Client: The target is Ribonuclease P protein component from Planctomycetota: MNSNRFPKSARLLKSDEFDRVFRRRCVVSDDLLVLHAERGLAEETRMGLVVSRKCGNAVVRNRWKRILREAFRLVRSELPQGLDLVIVPRRNGKPGAIPSLVAAQSSLSELVKRAAKKLASASK

The starting minibinder is: NEEELEEKVNFAHRQASILYYEVNSIADELAEKGKLSEEDEKIADELFDAYENLDFESDDDEKLLEKYKKLAKKFKKILKKLKKKMQ

This is the structural model for those sequences.
């Protein structure tokens, strides 16, 4: 009953919730992203972002955030649910090297599934 | 001892990760206020790069522990410096 009244922004994991996710040490990565995961407090999977200053200036960092949020929205129905995620973009410091939407979708989809498998096999 | 090592790695991972977030946050705020020096930005960027390129899925826990502890120590140092500039 209470979960049905969550606003659309309930898919966002807030920064004061990141420490709980980091405690789990469930982390997977590829060339684009580092993804931290923990069993979530809500029914829907939620995503938080840490886009470092190394990624670029504020404009570039906001574009990273927008692309990752859109990629998540597009793949969300196909992902394991009930997770809390913290996602960290990886780049070698080249400004403006923002991934395509398709690349972000592919990376998120694979990494979340890998993280879910790690959480399921960890009985702790 | 293997369980003790895993607990140390988990703690060090948590520490480095939250410090990575905190340093990014304060550096961004200082930069918006024009208070982030080029020297501090370069130091922080090198640490961000080192964290982001960790082999997080390595099964060499002793090597990973040392990397996390080294990063956490360096993050703590720059965080203290940046916090003073927020005053």
């Amino acid at each position: 009953m209470n979960s049905n009244r969550f606003p659309k922004s309930a898919r966002l994991l807030k920064s004061d919730e990141f420490d709980r996710v980091f405690r789990r040490r469930c982390v997977v990565s590829d060339d684009l992203l580092v993804l931290h995961a923990e069993r979530g407090l809500a029914e829907e999977t939620r995503m938080g972002l840490v886009v470092s200053r190394k990624c670029g200036n504020a404009v570039v960092r906001n574009r990273w955030k927008r692309i990752l949020r859109e990629a998540f929205r597009l793949v969300r129905s196909e992902l394991p649910q009930g997770l809390d995620l913290v996602i960290v973009p990886r780049r070698n410091g080249k400004p403006g090297a923002i991934p395509s939407l398709v690349a972000a979708q592919s990376s998120l989809s694979e990494l979340v599934k890998r993280a879910a498998k790690k959480l399921a096999s960890a009985s702790k | 001892n293997e369980e003790e090592l895993e607990e140390k790695v988990n703690f060090a991972h948590r520490q480095a990760s939250i410090l990575y977030y905190e340093v990014n946050s304060i550096a961004d705020e200082l930069a918006e206020k024009g208070k982030l020096s080029e020297e501090d930005e370069k130091i922080a960027d090198e640490l961000f790069d080192a964290y982001e390129n960790l082999d997080f899925e390595s099964d060499d826990d002793e090597k990973l522990l040392e990397k996390y502890k080294k990063l956490a120590k360096k993050f703590k140092k720059i965080l203290k410096k940046l916090k003073k500039k927020m005053q």

Consultant: The structures and binding changes here all come from computational prediction, not measurement.

Client: What happens with the binder swaps Val9Lys and Ile26Leu in helix 1, plus Phe48Met in helix 2?

Consultant: Predicted binding is much weaker. Lys9 puts a positive charge beside target Arg25, where valine simply packed. Met48 keeps phenylalanine's contact with target Ser52 and adds Arg53, while position 26 makes no lasting contact. Repulsion is plausible, but no swap is isolated.

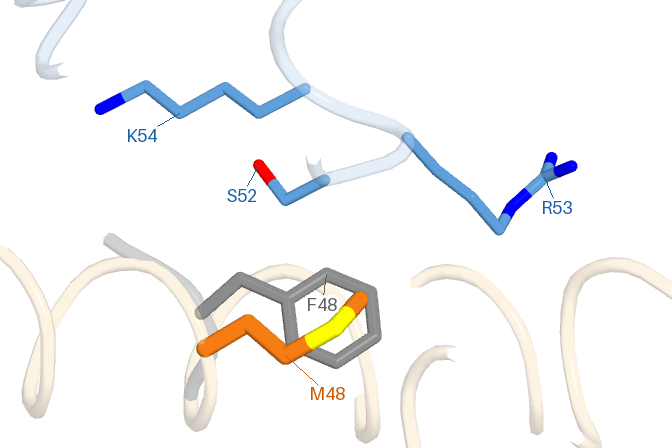
Phe48Met near target Ser52, Arg53 and Lys54, with the old side chain gray, the new one orange and target residues blue. The close-ups each come from a single predicted structure, whose polar contacts are dashed; the text goes by what most predictions agree on, which may be fewer bonds.

Client: And Arg14His, in helix 1?

Consultant: It is predicted to weaken binding sharply, leaving no reliable pose. Arginine forms a salt bridge with target Asp19 and lies against Phe22 and Arg23. Shorter, mostly neutral histidine probably cannot replace that.

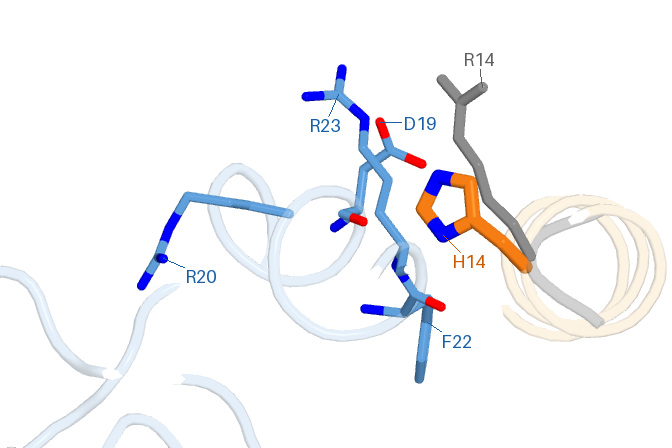
Arg14His laid onto the baseline pose, near target Asp19, Phe22 and Arg23.

Client: What about Ile18Met, a turn further along?

Consultant: Predicted binding is stronger, and this becomes the baseline. Methionine keeps isoleucine's contacts with target Asp19 and Phe22 and also reaches Phe18. Its flexible, unbranched chain may fit this aromatic patch better.

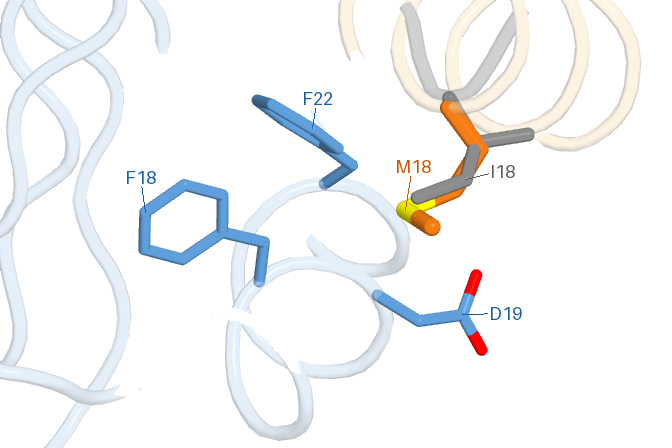
Ile18Met beside target Phe18, Asp19 and Phe22.

Client: Suppose we combine Asn10Asp in helix 1, Glu52Trp in helix 2 and Phe56Trp in the following loop?

Consultant: That design has far weaker predicted binding and no trustworthy pose. In the baseline, Asn10 hydrogen-bonds to target Arg25, Glu52 hydrogen-bonds to target Ser52, and Phe56 rests on target Val27 and Val34. Which disruption matters is unclear.

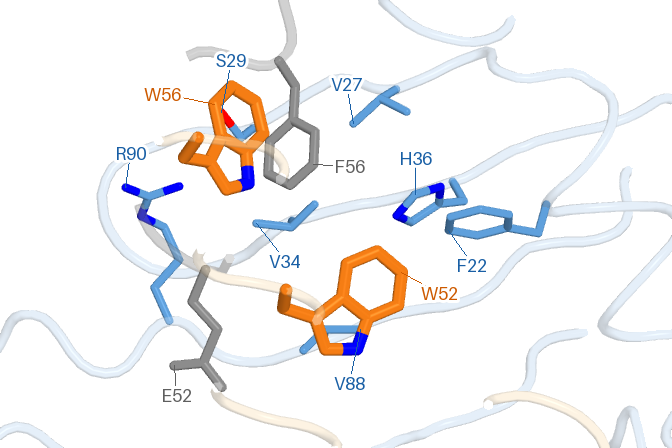
Glu52Trp and Phe56Trp among target Val27, Val34, His36, Val88 and Arg90.

Client: How about Phe56Trp with His13Tyr in helix 1 and Asp61Leu in helix 3?

Consultant: Together they are predicted to strengthen binding, and all carry forward. Tyr13 keeps histidine's packing on target Arg25 and Val27, adds Phe22, and hydrogen-bonds to His36. Trp56 extends beyond target Val27 and Val34 to Ser29 and His36. Position 61 only grazes target Arg25, before and after. The larger rings may cover the target's strands better, though neither earns separate credit.

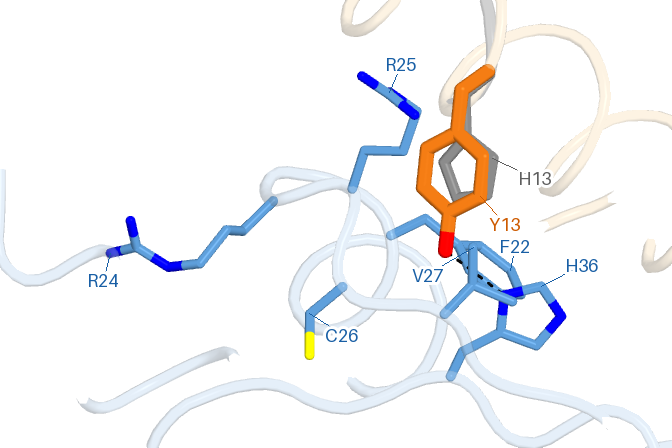
His13Tyr near target Phe22, Arg25, Val27 and His36.

Client: What does Asn24Thr do in helix 1?

Consultant: Predicted binding is essentially unchanged, so the baseline stays. Threonine sits against target Val50 and Ser52 as asparagine does, suggesting another small polar residue serves equally well.

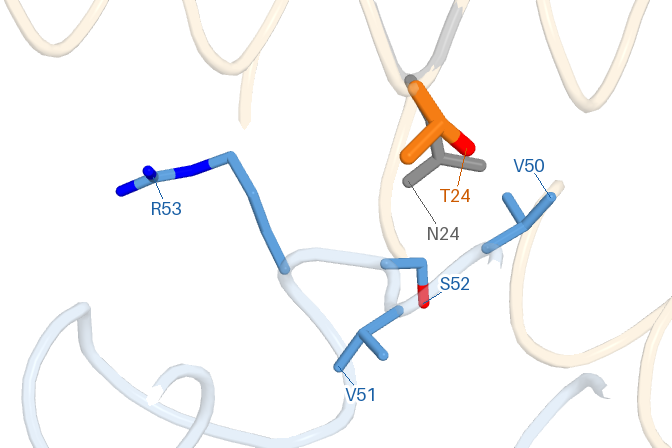
Asn24Thr beside target Val50 and Ser52.

Client: And Glu52Phe?

Consultant: Predicted binding is much weaker. The ring touches target Ser52, Val88 and Arg91, and the backbone still bonds to Arg90, but glutamate's hydrogen bond to target Ser52 disappears. So does its negative charge, which probably suits these basic surroundings.

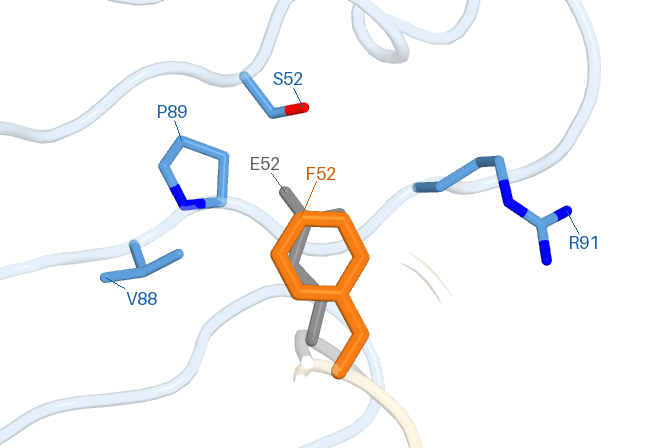
Glu52Phe among target Ser52, Val88, Pro89 and Arg91.

Client: What about Ala27Asp, in helix 1?

Consultant: Predicted binding holds about level, and the swap is not kept. Alanine hardly reaches target Arg53, whereas aspartate forms a salt bridge with it. Binder Asp45 gains one too, but binder Asp28 loses its own, so the charge pairing may just be redistributed.

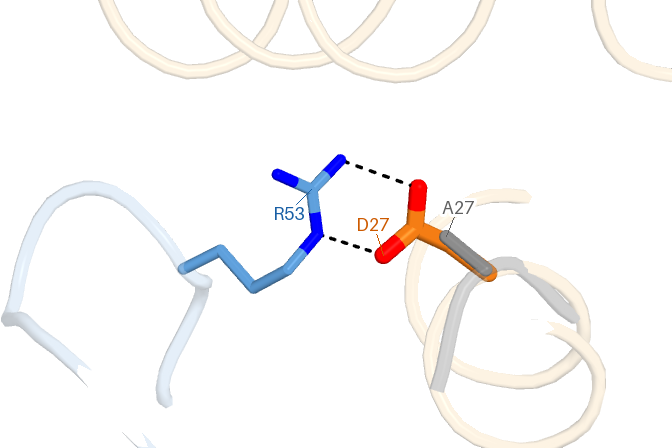
Ala27Asp beside target Arg53.

Client: How do Glu6Lys and Tyr13Gly in helix 1 fare with Glu52Gln?

Consultant: They are predicted to weaken binding greatly. Lys6 loses the salt bridge to target Arg25, and Gly13 gives up all of tyrosine's contacts. Gln52 still hydrogen-bonds to target Ser52 and adds the Pro89 backbone, but is uncharged. Losing the ring looks costly, though the effects cannot be separated.

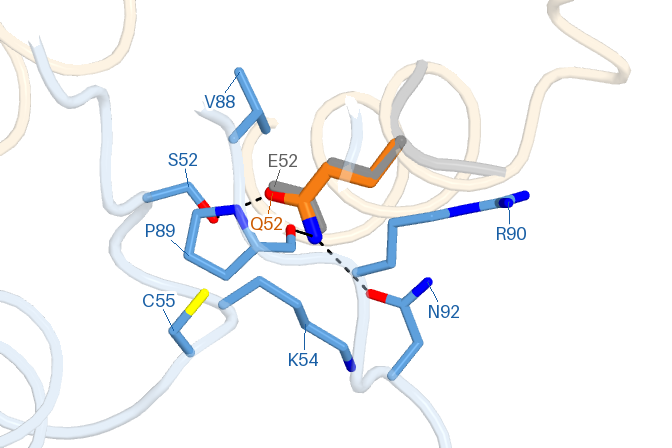
Glu52Gln near target Ser52, Pro89 and Arg90.

Client: And Asn24Phe and Asp28Glu in helix 1, with Phe48Arg?

Consultant: Predicted binding is far weaker. Phe24 adds contact with target Val51, but Glu28 lacks aspartate's salt bridges to target Arg53 and Arg61. Arg48 hydrogen-bonds to target Ser52, which binder Glu52 no longer does, and brings positive charge near target Lys54 and Arg91. Repulsion may contribute.

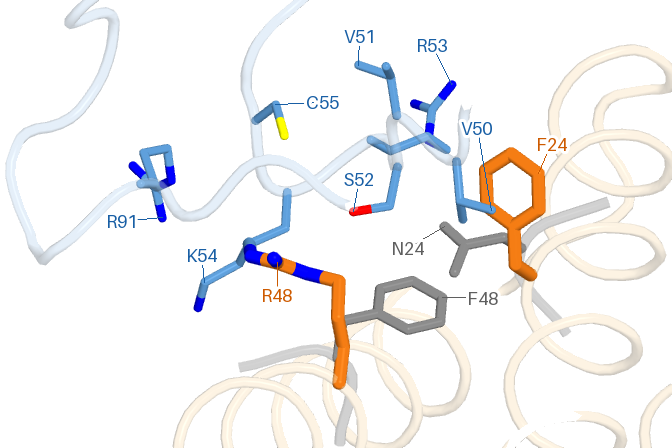
Asn24Phe and Phe48Arg near target Val50, Ser52, Lys54 and Arg91.

Client: What about Asp28Asn, with Leu64Met and Tyr68Met in helix 3?

Consultant: Predicted binding hardly moves, leaving the baseline in place. Asn28 trades the salt bridges for a hydrogen bond to target Arg53. The helix 3 positions lose only marginal contact with target Arg25. A charge at position 28 appears dispensable.

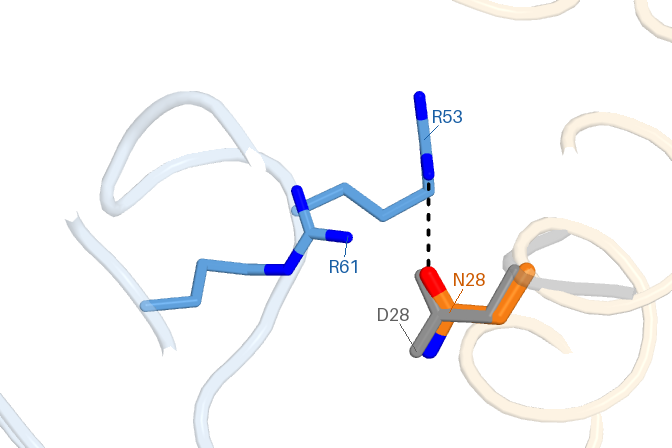
Asp28Asn near target Arg53 and Arg61.

Client: And Glu6Gln alone?

Consultant: There is no real change in predicted binding, so Glu6 stays. Its salt bridge to target Arg25 becomes a hydrogen bond, which seems to suffice.

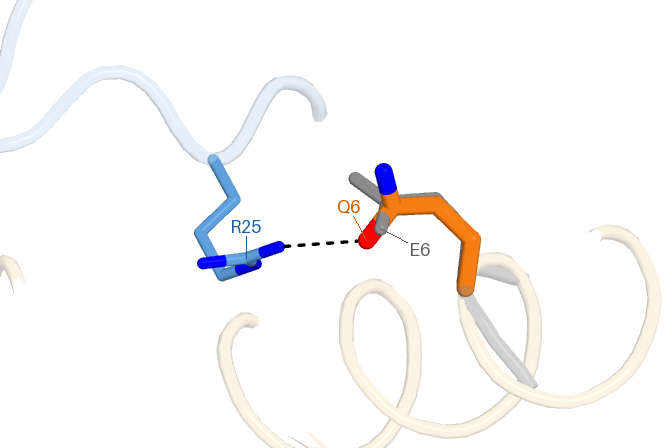
Glu6Gln beside target Arg25.

Client: How about Val9Leu and Asn24Arg, with Glu57Ile in the loop?

Consultant: Predicted binding is much weaker, and the pose is uncertain. Isoleucine cannot reproduce glutamate's salt bridge to target Arg114 or its side-chain hydrogen bonding near Ser29. Arg24 adds bulk and charge where asparagine meets target Val50 and Ser52, while Leu9 enlarges a residue touching target Arg25. Any could contribute.

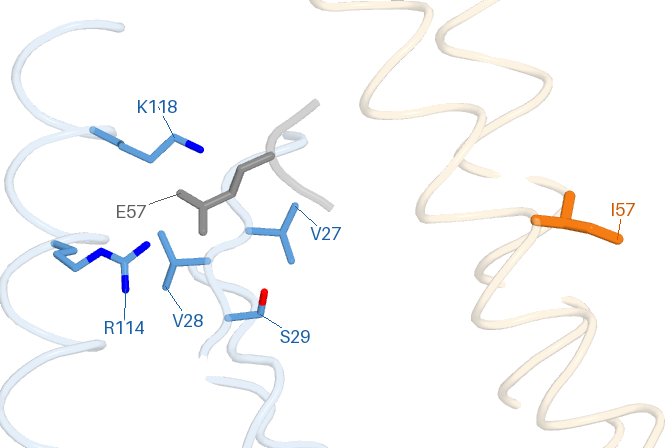
Glu57Ile laid onto the baseline pose, near target Val28, Ser29 and Arg114.

Client: What does Arg14Asn do?

Consultant: It is predicted to weaken binding severely, with no dependable pose. Like histidine, asparagine lacks arginine's reach and steady positive charge, presumably forfeiting the bridge to target Asp19.

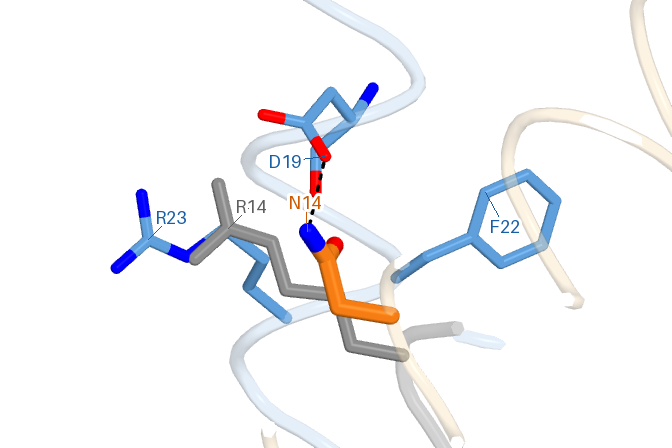
Arg14Asn near target Asp19, Phe22 and Arg23.

Client: And Arg14Ala, with Glu41Asp and Glu52Leu in helix 2?

Consultant: Predicted binding is weaker. Ala14 still touches target Phe22 and Arg23 but loses the Asp19 bridge. Asp41 preserves the bridge to target Arg53. Leu52 loses target Ser52 and Val88, retaining only the backbone bond to Arg90. The contacts do not explain why this costs less than the single swaps at 14 or 52.

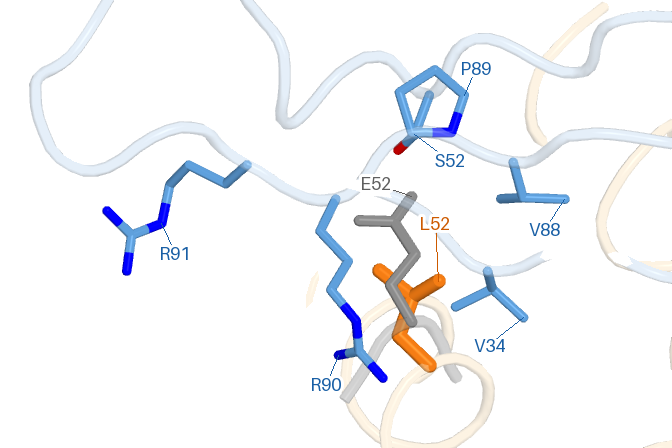
Glu52Leu near target Ser52, Val88 and Arg90.

Client: What about Met18Val, Asn24His and Glu57Met?

Consultant: That design is predicted to bind far more weakly, without a credible pose. Valine shortens the reach toward target Phe18, histidine may crowd target Val50 and Ser52, and methionine cannot pair with the charge of target Arg114. These remain guesses.

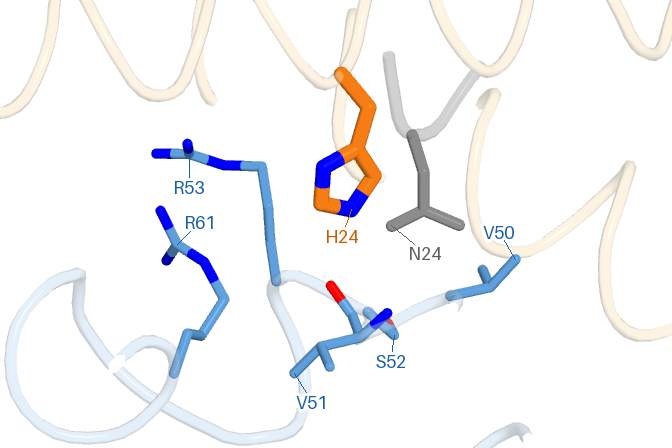
Asn24His near target Val50, Ser52 and Arg53.

Client: And Asp28Glu by itself?

Consultant: Predicted binding stays about the same, so it is not adopted. Glutamate keeps the bridge to target Arg61 but loses Arg53. This suggests the earlier loss with Asn24Phe and Phe48Arg involved one or both of those swaps.

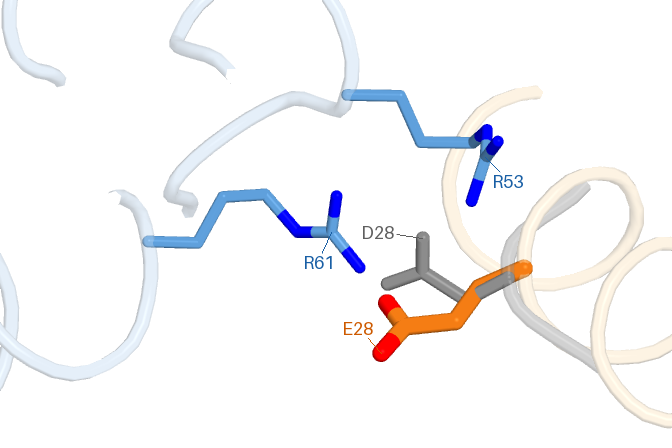
Asp28Glu near target Arg53 and Arg61.

Client: Which design is best overall?

Consultant: The baseline with His13Tyr, Ile18Met, Phe56Trp and Asp61Leu. Its predicted binding is much stronger than the start's, with a confidently modelled interface: NEEELEEKVNFAYRQASMLYYEVNSIADELAEKGKLSEEDEKIADELFDAYENLDWESDDLEKLLEKYKKLAKKFKKILKKLKKKMQ

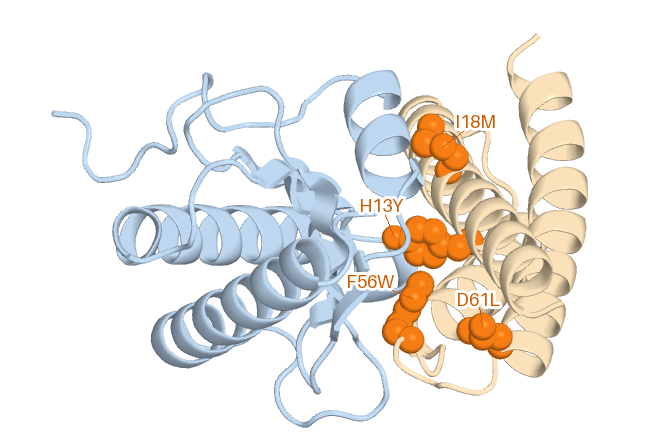
The final complex, with the target pale blue, the binder pale orange and changed side chains as orange spheres.

Client: So what does this target want from a binder?

Consultant: The predictions favor broad nonpolar contact supported by well-placed charges. Binder Met18 suits target Phe18 and Phe22, while large aromatics at binder 13 and 56, which improved the design jointly, cover target Val27, Val34 and His36.

They also favor keeping binder Arg14 opposite target Asp19 and binder Glu52 beside target Ser52, since every design replacing either fared worse. Binder Glu57, facing target Arg114, and a small polar residue at binder 24 look worth keeping, though the losses there involved combined swaps. Binder positions 6 and 28 tolerate acids or amides.

Avoid, tentatively, bulk at binder 24 and new positive charges facing target Arg25, Lys54 or Arg91. Another acid near target Arg53 brings no predicted gain.